The binder, an antibody Fv, covered a largely helical, highly charged face of the target, chromosome LG6 open reading frame (human C15orf40), along with neighbouring loops and a short piece of strand. All structures and outcomes here are model predictions, untested by experiment.

Target sequence: MPRKQKEVKTPDSGPVTRDKTGSVSITVHAKPGSKHSSITDVSSQAVGVSIAAPPTDGEANTELVRYLAEVLELKKSQISLDKGSRSRDKVIKVDSSLDPEEVLKRLRQAAS

Starting design: VH: EVQLVESGGGLIQPGGSLRLSCAASGLIFRFNSMSWVRQAPGKGLEWVSVIRIRGKIYYADSVKGRFTISRDNSKNTLYLQMNSLRAEDTAVYYCARTFQGRTSWGQGTLVTVSS VL: DIQMTQSPSSLSASVGDRVTITCQASQDDDGWFNWYQQKPGKAPKLLIYDTSKLQTGVPSRFSGSGSGTDFTFTISSLQPEDIATYYCQQSDYKQWTFGQGTRLEIK

Predicted starting complex, target first:
């Protein structure tokens, strides 16, 4: 009878990590329908982002990608939505030489 | 309905200094990148400078070392300090901001550098 | 740094004509690409943003398309009020780059 060891959940190292492919990922909690795009919070779990776009499909996701590219000072093509297209809980992939610490630093510098 | 209103333009002699202001409404500066763009009489548009959300600043090579962009987030006002002015700096100066790829422009303020 | 080559530099057309203006970027920056109309003494007016999206209040005869380094602006049926200079513009995280402009006149 195979026994699967129950994995003890450890806290992530933060909302910005490397995934198994070595890419940088940002865990985002999104709030569409805002008047202004902004980083509202950087917690141990997620980066809160208000999005100045309607919550309709595509528009909020497009503005989220645009806004994060602006904050991180990267090209639009370097920022992509990996998971959560129809969810407020999203994973953003960052294709750059920046490490997670630098990405997190830039997000905190933009936080309100 | 973003509104941008530039002021502070005028006639100045070469080597002089001038400070432009851009008052904004309908946005919060600390959440936005802000830019200056100029247009010499009869010429095309030329980007001058940007101050990014994180406070990083970039300048066109033609003004680097002479112009300083800044902002006062509490007053929602963007500034351009122009020193060591030259005749080729004569232009209408626009304040501009991009939102969702959409650019809002002020109406501009004229700077004339002439003896 | 990116250079924008806008063609033609000037254009004369009749009311009702289809007008096409092109811009070529020296590099594929995958930035934001816009088209502006400017009339004498006025600030530039945004017509097309993000390559092909029509700004609110802009007539549907205006359109944009393109990708990579090649971008096209079209007026499907020229009207007298379309006399202006048109500029393309690309922006990225660092700077904005404008085309040289196209002066459009009515024959």
């Amino acid at each position: 009878m195979p026994r699967k060891q129950k994995e003890v959940k450890t806290p992530d190292s933060g909302p910005v990590t490397r995934d198994k492919t070595g890419s940088v990922s940002i865990t985002v909690h999104a709030k569409p329908g805002s008047k202004h795009s902004s980083i509202t919070d950087v917690s141990s779990q997620a980066v809160g982002v208000s999005i100045a776009a309607p919550p309709t499909d595509g528009e909020a996701n497009t503005e989220l990608v645009r806004y994060l590219a602006e904050v991180l000072e990267l090209k639009k093509s370097q920022i992509s939505l990996d998971k959560g297209s129809r969810s407020r809980d999203k994973v953003i992939k960052v294709d750059s030489s920046l490490d997670p610490e630098e990405v997190l630093k830039r997000l905190r510098q933009a936080a309100s | 309905e973003v509104q941008l209103v530039e002021s502070g333009g005028g006639l100045i002699q070469p080597g002089g200094s001038l400070r432009l202001s851009c008052a904004a409404s309908g946005l919060i500066f600390r959440f936005n990148s802000m830019s200056w763009v100029r247009q010499a009489p009869g010429k095309g548009l030329e980007w001058v400078s940007v101050i990014r959300i994180r406070g990083k600043i970039y300048y066109a090579d033609s003004v680097k070392g002479r112009f300083t962009i800044s902002r006062d987030n509490s007053k929602n006002t963007l500034y351009l300090q122009m020193n060591s002015l030259r005749a080729e700096d004569t232009a209408v100066y626009y304040c501009a901001r991009t939102f969702q790829g959409r650019t809002s422009w002020g109406q501009g303020t004229l700077v004339t550098v002439s003896s | 740094d990116i250079q924008m080559t806008q063609s033609p530099s000037s254009l004369s057309a009749s009311v009702g004509d289809r007008v096409t203006i092109t811009c070529q970027a020296s590099q594929d920056d995958d930035g934001w690409f816009n088209w502006y109309q400017q009339k004498p003494g006025k600030a530039p007016k945004l017509l097309i943003y993000d390559t092909s999206k029509l700004q609110t209040g802009v007539p549907s005869r205006f359109s944009g398309s393109g990708s990579g380094t090649d971008f096209t602006f079209t007026i499907s049926s020229l009207q007298p009020e379309d006399i202006a200079t048109y500029y393309c513009q690309q922006s990225d995280y660092k700077q904005w780059t404008f085309g040289q402009g196209t002066r459009l006149e009515i024959k």

Numbering is sequential along each chain. Binder residues are marked VH or VL, and unmarked residues belong to the target. Each step was made on, and compared with, the reference, meaning the best design up to that point.

At the start, VH CDR-H1 and CDR-H2 met target E70 and E73, with CDR-H1 also reaching H36 and S38. CDR-H3 lay by A52, and VL CDR-L1 faced K75, K76 and S77.

## Step 1: VH 33 and 58, VL 28 and 31

With VH S33P + VH Y58F + VL D28E + VL G31N, predicted affinity worsened greatly. The variant could not be placed reliably on the target. VH S33 had hydrogen-bonded to E70 and VH Y58 to E73, and both substitutions removed a hydroxyl, a plausible cause. The two VL positions had only grazed K75 and K76.

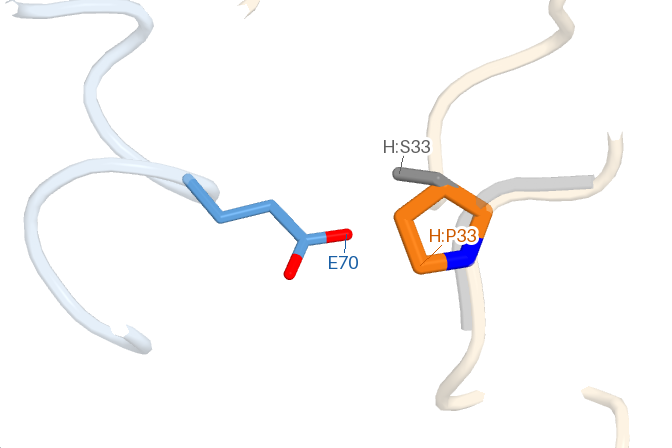
VH S33P near target E70, overlaid on the earlier design's pose, with the old side chain gray, the new one orange and target residues blue. Throughout, dashed lines are the polar contacts of just the one model drawn; the description keeps to bonds found in a majority of the models.

## Step 2: VH 33 and 58

When VH S33D + VH Y58F was introduced, the computed verdict was severe impairment. Again no dependable binding mode emerged. Aspartate would bring a negative charge up to E70, while phenylalanine could not hydrogen-bond to E73. Either might have been responsible.

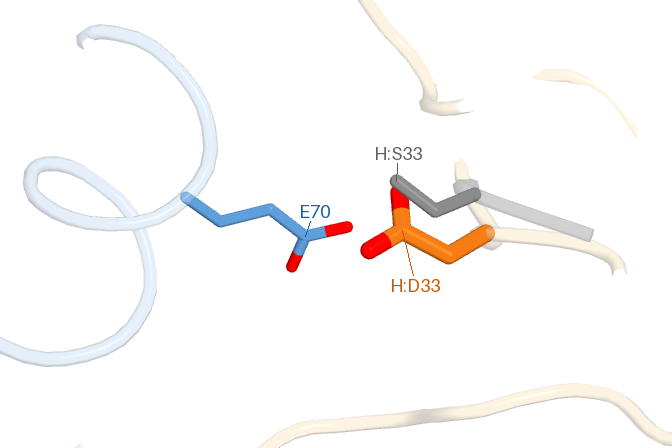
VH S33D near target E70, overlaid on the earlier pose.

## Step 3: VH 99 and VL 93

The VH F99I + VL Y93R variant was predicted to be a far worse binder than the reference. VH F99 had rested against A52, and VL Y93 against E73 and L74. Losing the rings may have cost useful packing, but the variant's placement was too uncertain to tell.

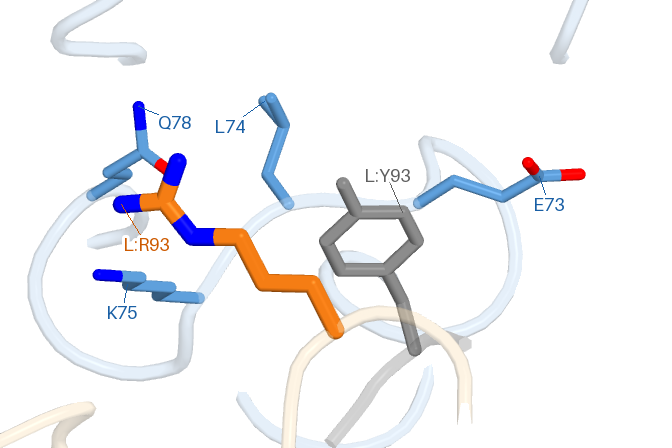
VL Y93R near target E73, L74, K75 and Q78, overlaid on the earlier pose.

## Step 4: VH 52 and 53

Modelled affinity following VH R52F + VH I53H turned out much lower. Both original side chains had lain against E70, and VH I53 also touched A110. Two rigid rings may have crowded this spot, though no trustworthy complex was available to show it.

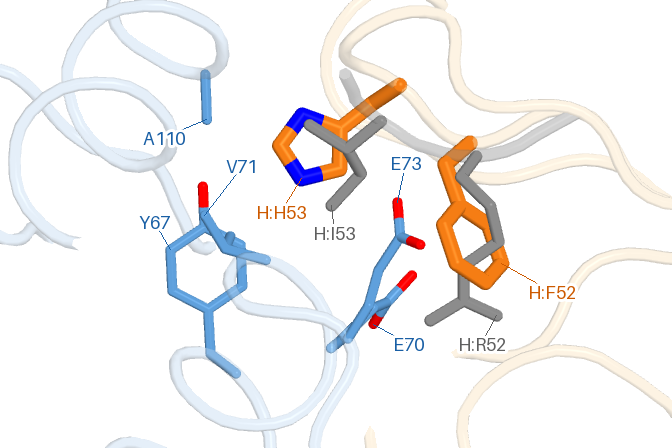
VH R52F + VH I53H near target Y67, E70, V71, E73 and A110, overlaid on the earlier pose.

## Step 5: VH 52

Predicted binding after VH R52T was stronger, and the variant became the reference. Arginine had leaned on E70 without forming a salt bridge, whereas threonine just brushed E73. Elsewhere, VH F31 gained contact with H36. A smaller side chain may have let the loops settle better: facing an acid had not made arginine the best choice.

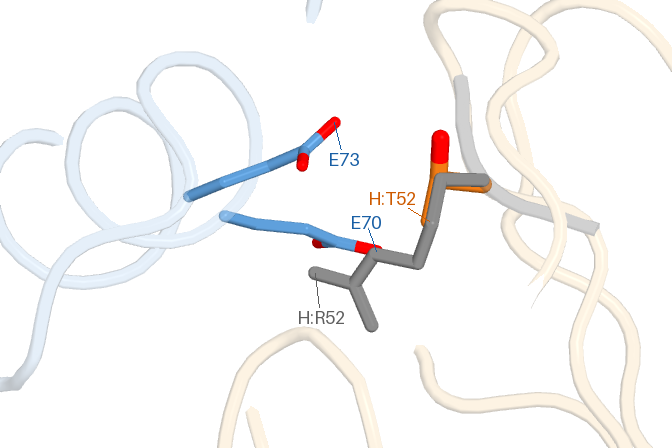
VH R52T near target E70 and E73.

## Step 6: VH 56 and 99

VH K56N + VH F99Y helped predicted binding, and both substitutions were carried forward. VH K56 had merely touched E73; asparagine kept that contact and added a hydrogen bond. VH Y99 still rested on A52, and VH Q100 gained packing with E63. An amide suits a carboxylate as a hydrogen-bond donor, but neither substitution was tested alone.

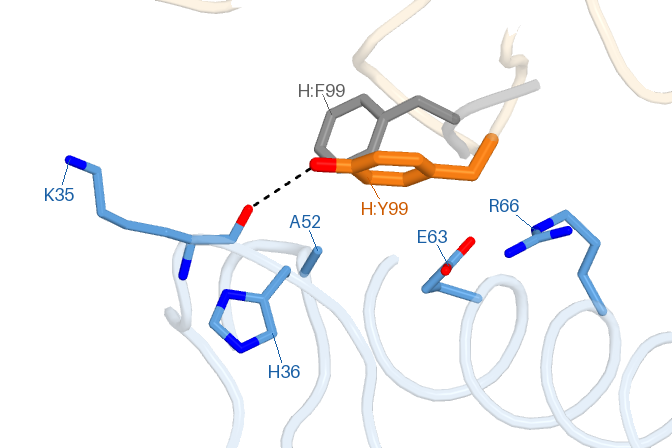
VH F99Y near target K35, H36, A52, E63 and R66.

## Step 7: VH 28, 58 and 98, VL 31

With VH I28L + VH Y58K + VH T98S + VL G31D, computed affinity worsened sharply. VH L28 still met H36, but lysine at VH 58 lost the hydrogen bond to E73 and found no stable partner. VH 98 and VL 31 lost their faint contacts with R66 and K76. VL Y93 gained E70, yet contacts from VH I53 to A110, VH Y99 to A52 and VL D30 to the S77 side chain disappeared. The lost tyrosine was one likely contributor.

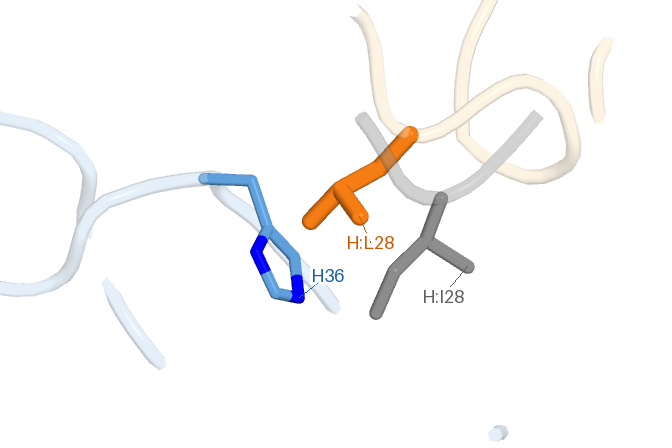
VH I28L near target H36.

## Step 8: VH 54 and 98, VL 28 and 32

When VH R54I + VH T98S + VL D28L + VL W32E was introduced, the predicted verdict was improvement, and all four entered the reference. VH R54 had made a salt bridge with E73 and hydrogen bonds to Q109 and the V71 backbone, but sat close to the like-charged R106. Isoleucine gave up those bonds and nestled against V71, E73, R106, Q109 and A110, perhaps relieving repulsion.

VL W32 had lain against R66 and K76; glutamate instead formed a salt bridge with K76. VL D30 gained backbone hydrogen bonds with K76, and VH Y58 packed against E73. Salt bridges from VL D50 to K76 and VL D92 to K75 were lost, as was the VH Y99 contact with A52. VH S98 and VL L28 made no lasting contact. Credit could not be assigned to any one substitution.

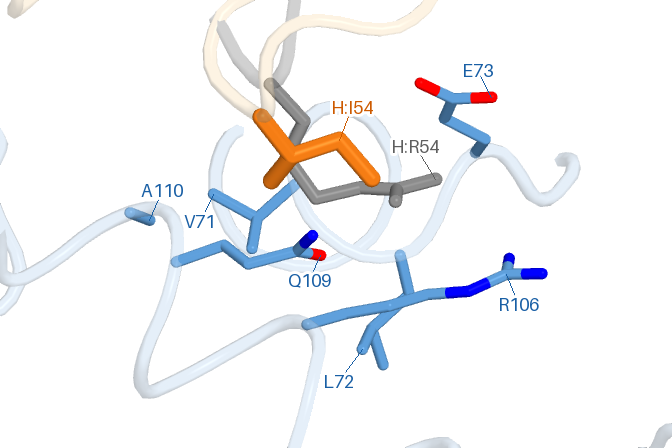
VH R54I near target V71, L72, E73, R106, Q109 and A110.

## Step 9: VL 93

The VL Y93L variant was modelled as a worse binder than the reference. Tyrosine had covered E73 and L74, while leucine touched E70 and E73. VL D30 also lost a backbone hydrogen bond to K76. The longer aromatic side chain probably bridged this stretch better.

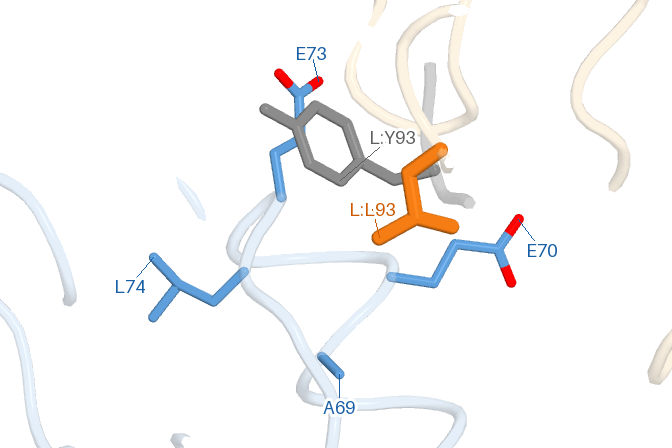
VL Y93L near target A69, E70, E73 and L74.

## Step 10: VH 53 and 56

Predicted affinity following VH I53K + VH N56T turned out far lower. Lysine formed a salt bridge with E70 but let go of A110, while threonine preserved the contacts with E73. VH S33 lost its hydrogen bond to E70, and packing of VH I54 on V71 and VH Y58 on E73 vanished. New contacts from VH R30 to S112 and VL D92 to K75 did not compensate. Lysine may have disturbed its neighbours' fit.

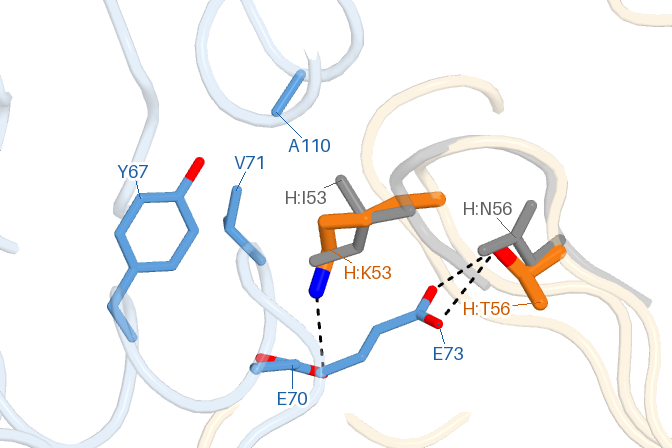
VH I53K + VH N56T near target Y67, E70, V71, E73 and A110.

## Step 11: VH 31

Computed binding after VH F31Y was about the same, so the reference stood. Either ring lay against H36 and S38, and the added hydroxyl made no new hydrogen bond to the target.

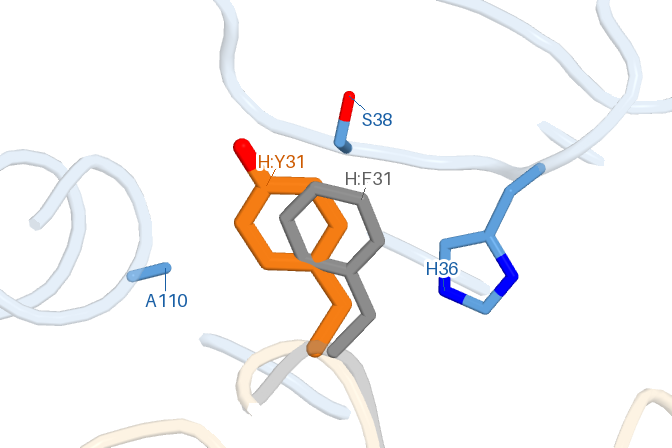
VH F31Y near target H36, S38 and A110.

## Step 12: VH 53 and 54

VH I53V + VH I54L greatly hindered predicted binding. The shorter valine scarcely reached E70 and A110, and leucine kept E73 and R106 but lost V71, Q109 and A110. Hydrogen bonds from VH S33 to E70 and VH Q100 to E63 also went, as did VH Y58 packing, although VH Y99 gained H36 and VL D92 gained K75. Both replacements were hydrophobic, which suggests that shape mattered here.

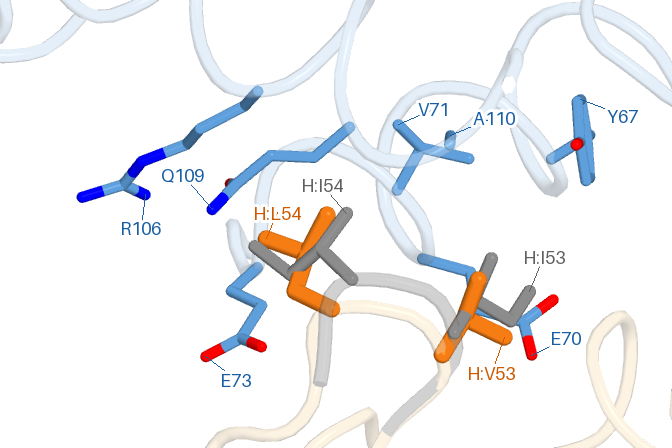
VH I53V + VH I54L near target Y67, E70, V71, E73, R106, Q109 and A110.

## Step 13: VH 33

With VH S33T, modelled affinity worsened. The hydrogen bond to E70 survived, but VL D30 lost its packing and backbone hydrogen bonds with K76. The extra methyl may have shifted the binder; the local contacts did not explain the result.

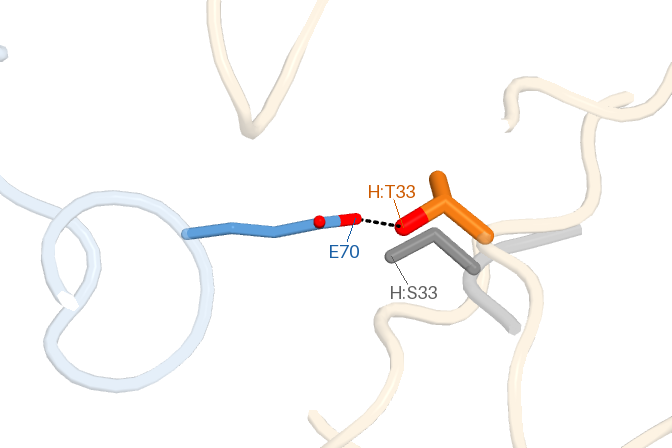
VH S33T near target E70.

## Step 14: VH 58 and 100

When VH Y58K + VH Q100V was introduced, the predicted verdict was heavy impairment. Lysine again failed to engage E73. VH Q100 had hydrogen-bonded to E63 and the A52 backbone, which valine's side chain cannot do, and valine only skimmed R66. VL Y93 gained a bond to the E73 backbone, but VH Y99 lost its bond to the K35 backbone and VL D30 loosened from K76.

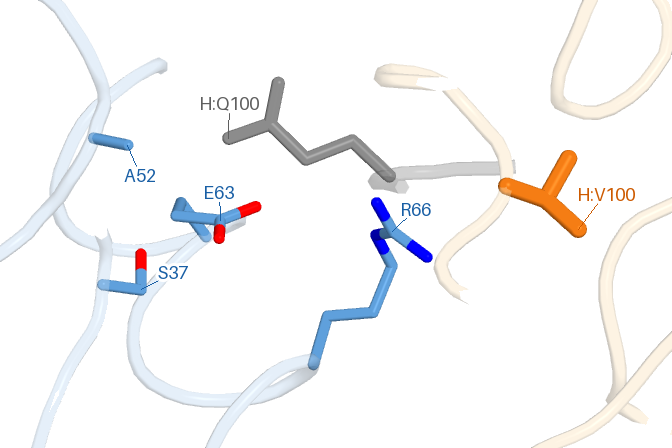
VH Q100V near target S37, A52, E63 and R66.

## Step 15: VH 28, 30 and 53, VL 30

The VH I28P + VH R30K + VH I53N + VL D30R variant was predicted to bind far worse than the reference. No credible arrangement of the complex was found. VL D30 had held K75, K76 and S77, where arginine would probably meet repulsion. The VH substitutions also altered residues that touched H36, E70, A110 and, faintly, S112, so the cause remained open.

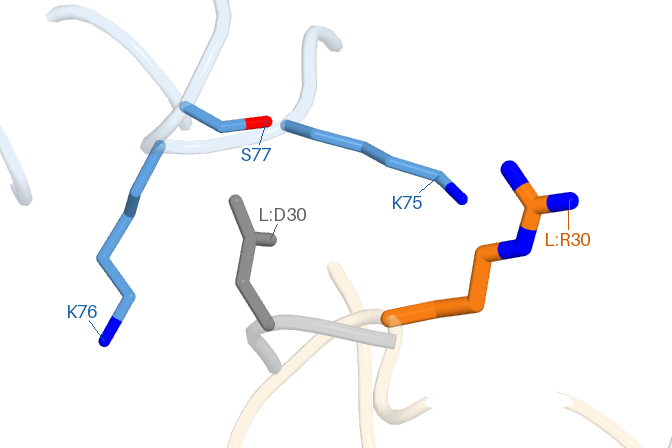
VL D30R near target K75, K76 and S77, overlaid on the earlier pose.

## Step 16: VH 53, VL 29, 30 and 32

Computed affinity following VH I53L + VL D29Y + VL D30W + VL E32Y turned out much lower. This variant also lacked a reliable placement. Bulky aromatics replaced the acids that had formed salt bridges with K75 and K76 and hydrogen bonds with S77, a likely cost. VH I53L may have added to it.

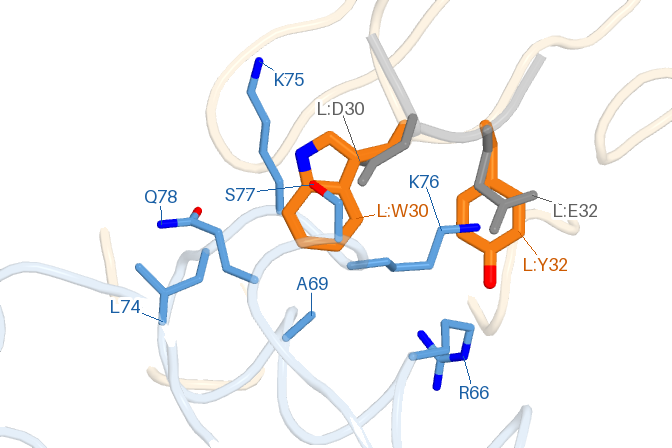
VL D30W + VL E32Y near target R66, A69, L74, K75, K76, S77 and Q78, overlaid on the earlier pose.

## The resulting design

The best design came from step 8 and carried VH R52T + VH R54I + VH K56N + VH T98S + VH F99Y + VL D28L + VL W32E. It was predicted to bind far better than the start, with a confidently modelled interface.

Final design: VH: EVQLVESGGGLIQPGGSLRLSCAASGLIFRFNSMSWVRQAPGKGLEWVSVITIIGNIYYADSVKGRFTISRDNSKNTLYLQMNSLRAEDTAVYYCARSYQGRTSWGQGTLVTVSS VL: DIQMTQSPSSLSASVGDRVTITCQASQLDDGEFNWYQQKPGKAPKLLIYDTSKLQTGVPSRFSGSGSGTDFTFTISSLQPEDIATYYCQQSDYKQWTFGQGTRLEIK

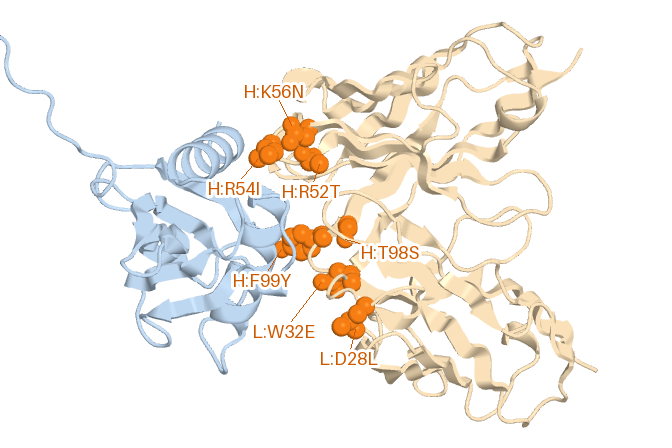
The whole final complex, with the target pale blue, the binder pale orange and side chains that differ from the start as orange spheres.

## What the target wants

The predictions favored neutral hydrogen-bond donors at the target's glutamates: VH S33 for E70, VH T52, VH N56 and VH Y58 for E73, and VH Q100 for E63. At K75, K76 and S77 they favored acids, supplied by VL D29, VL D30 and VL E32. Isoleucines at VH 53 and 54 fitted the patch around V71 and A110. Tyrosine served at VL 93 against E73 and L74 and at VH 99 by the K35 backbone, while VH 31 accepted phenylalanine or tyrosine.

The predictions argued against replacing VH S33 or VL Y93, even conservatively. With less certainty, because the substitutions came in groups, they also discouraged reshaping the isoleucine pair, removing the VH Y58 hydroxyl, stripping the acids from VL CDR-L1, and adding lysines to VH CDR-H2 simply because glutamates lay opposite.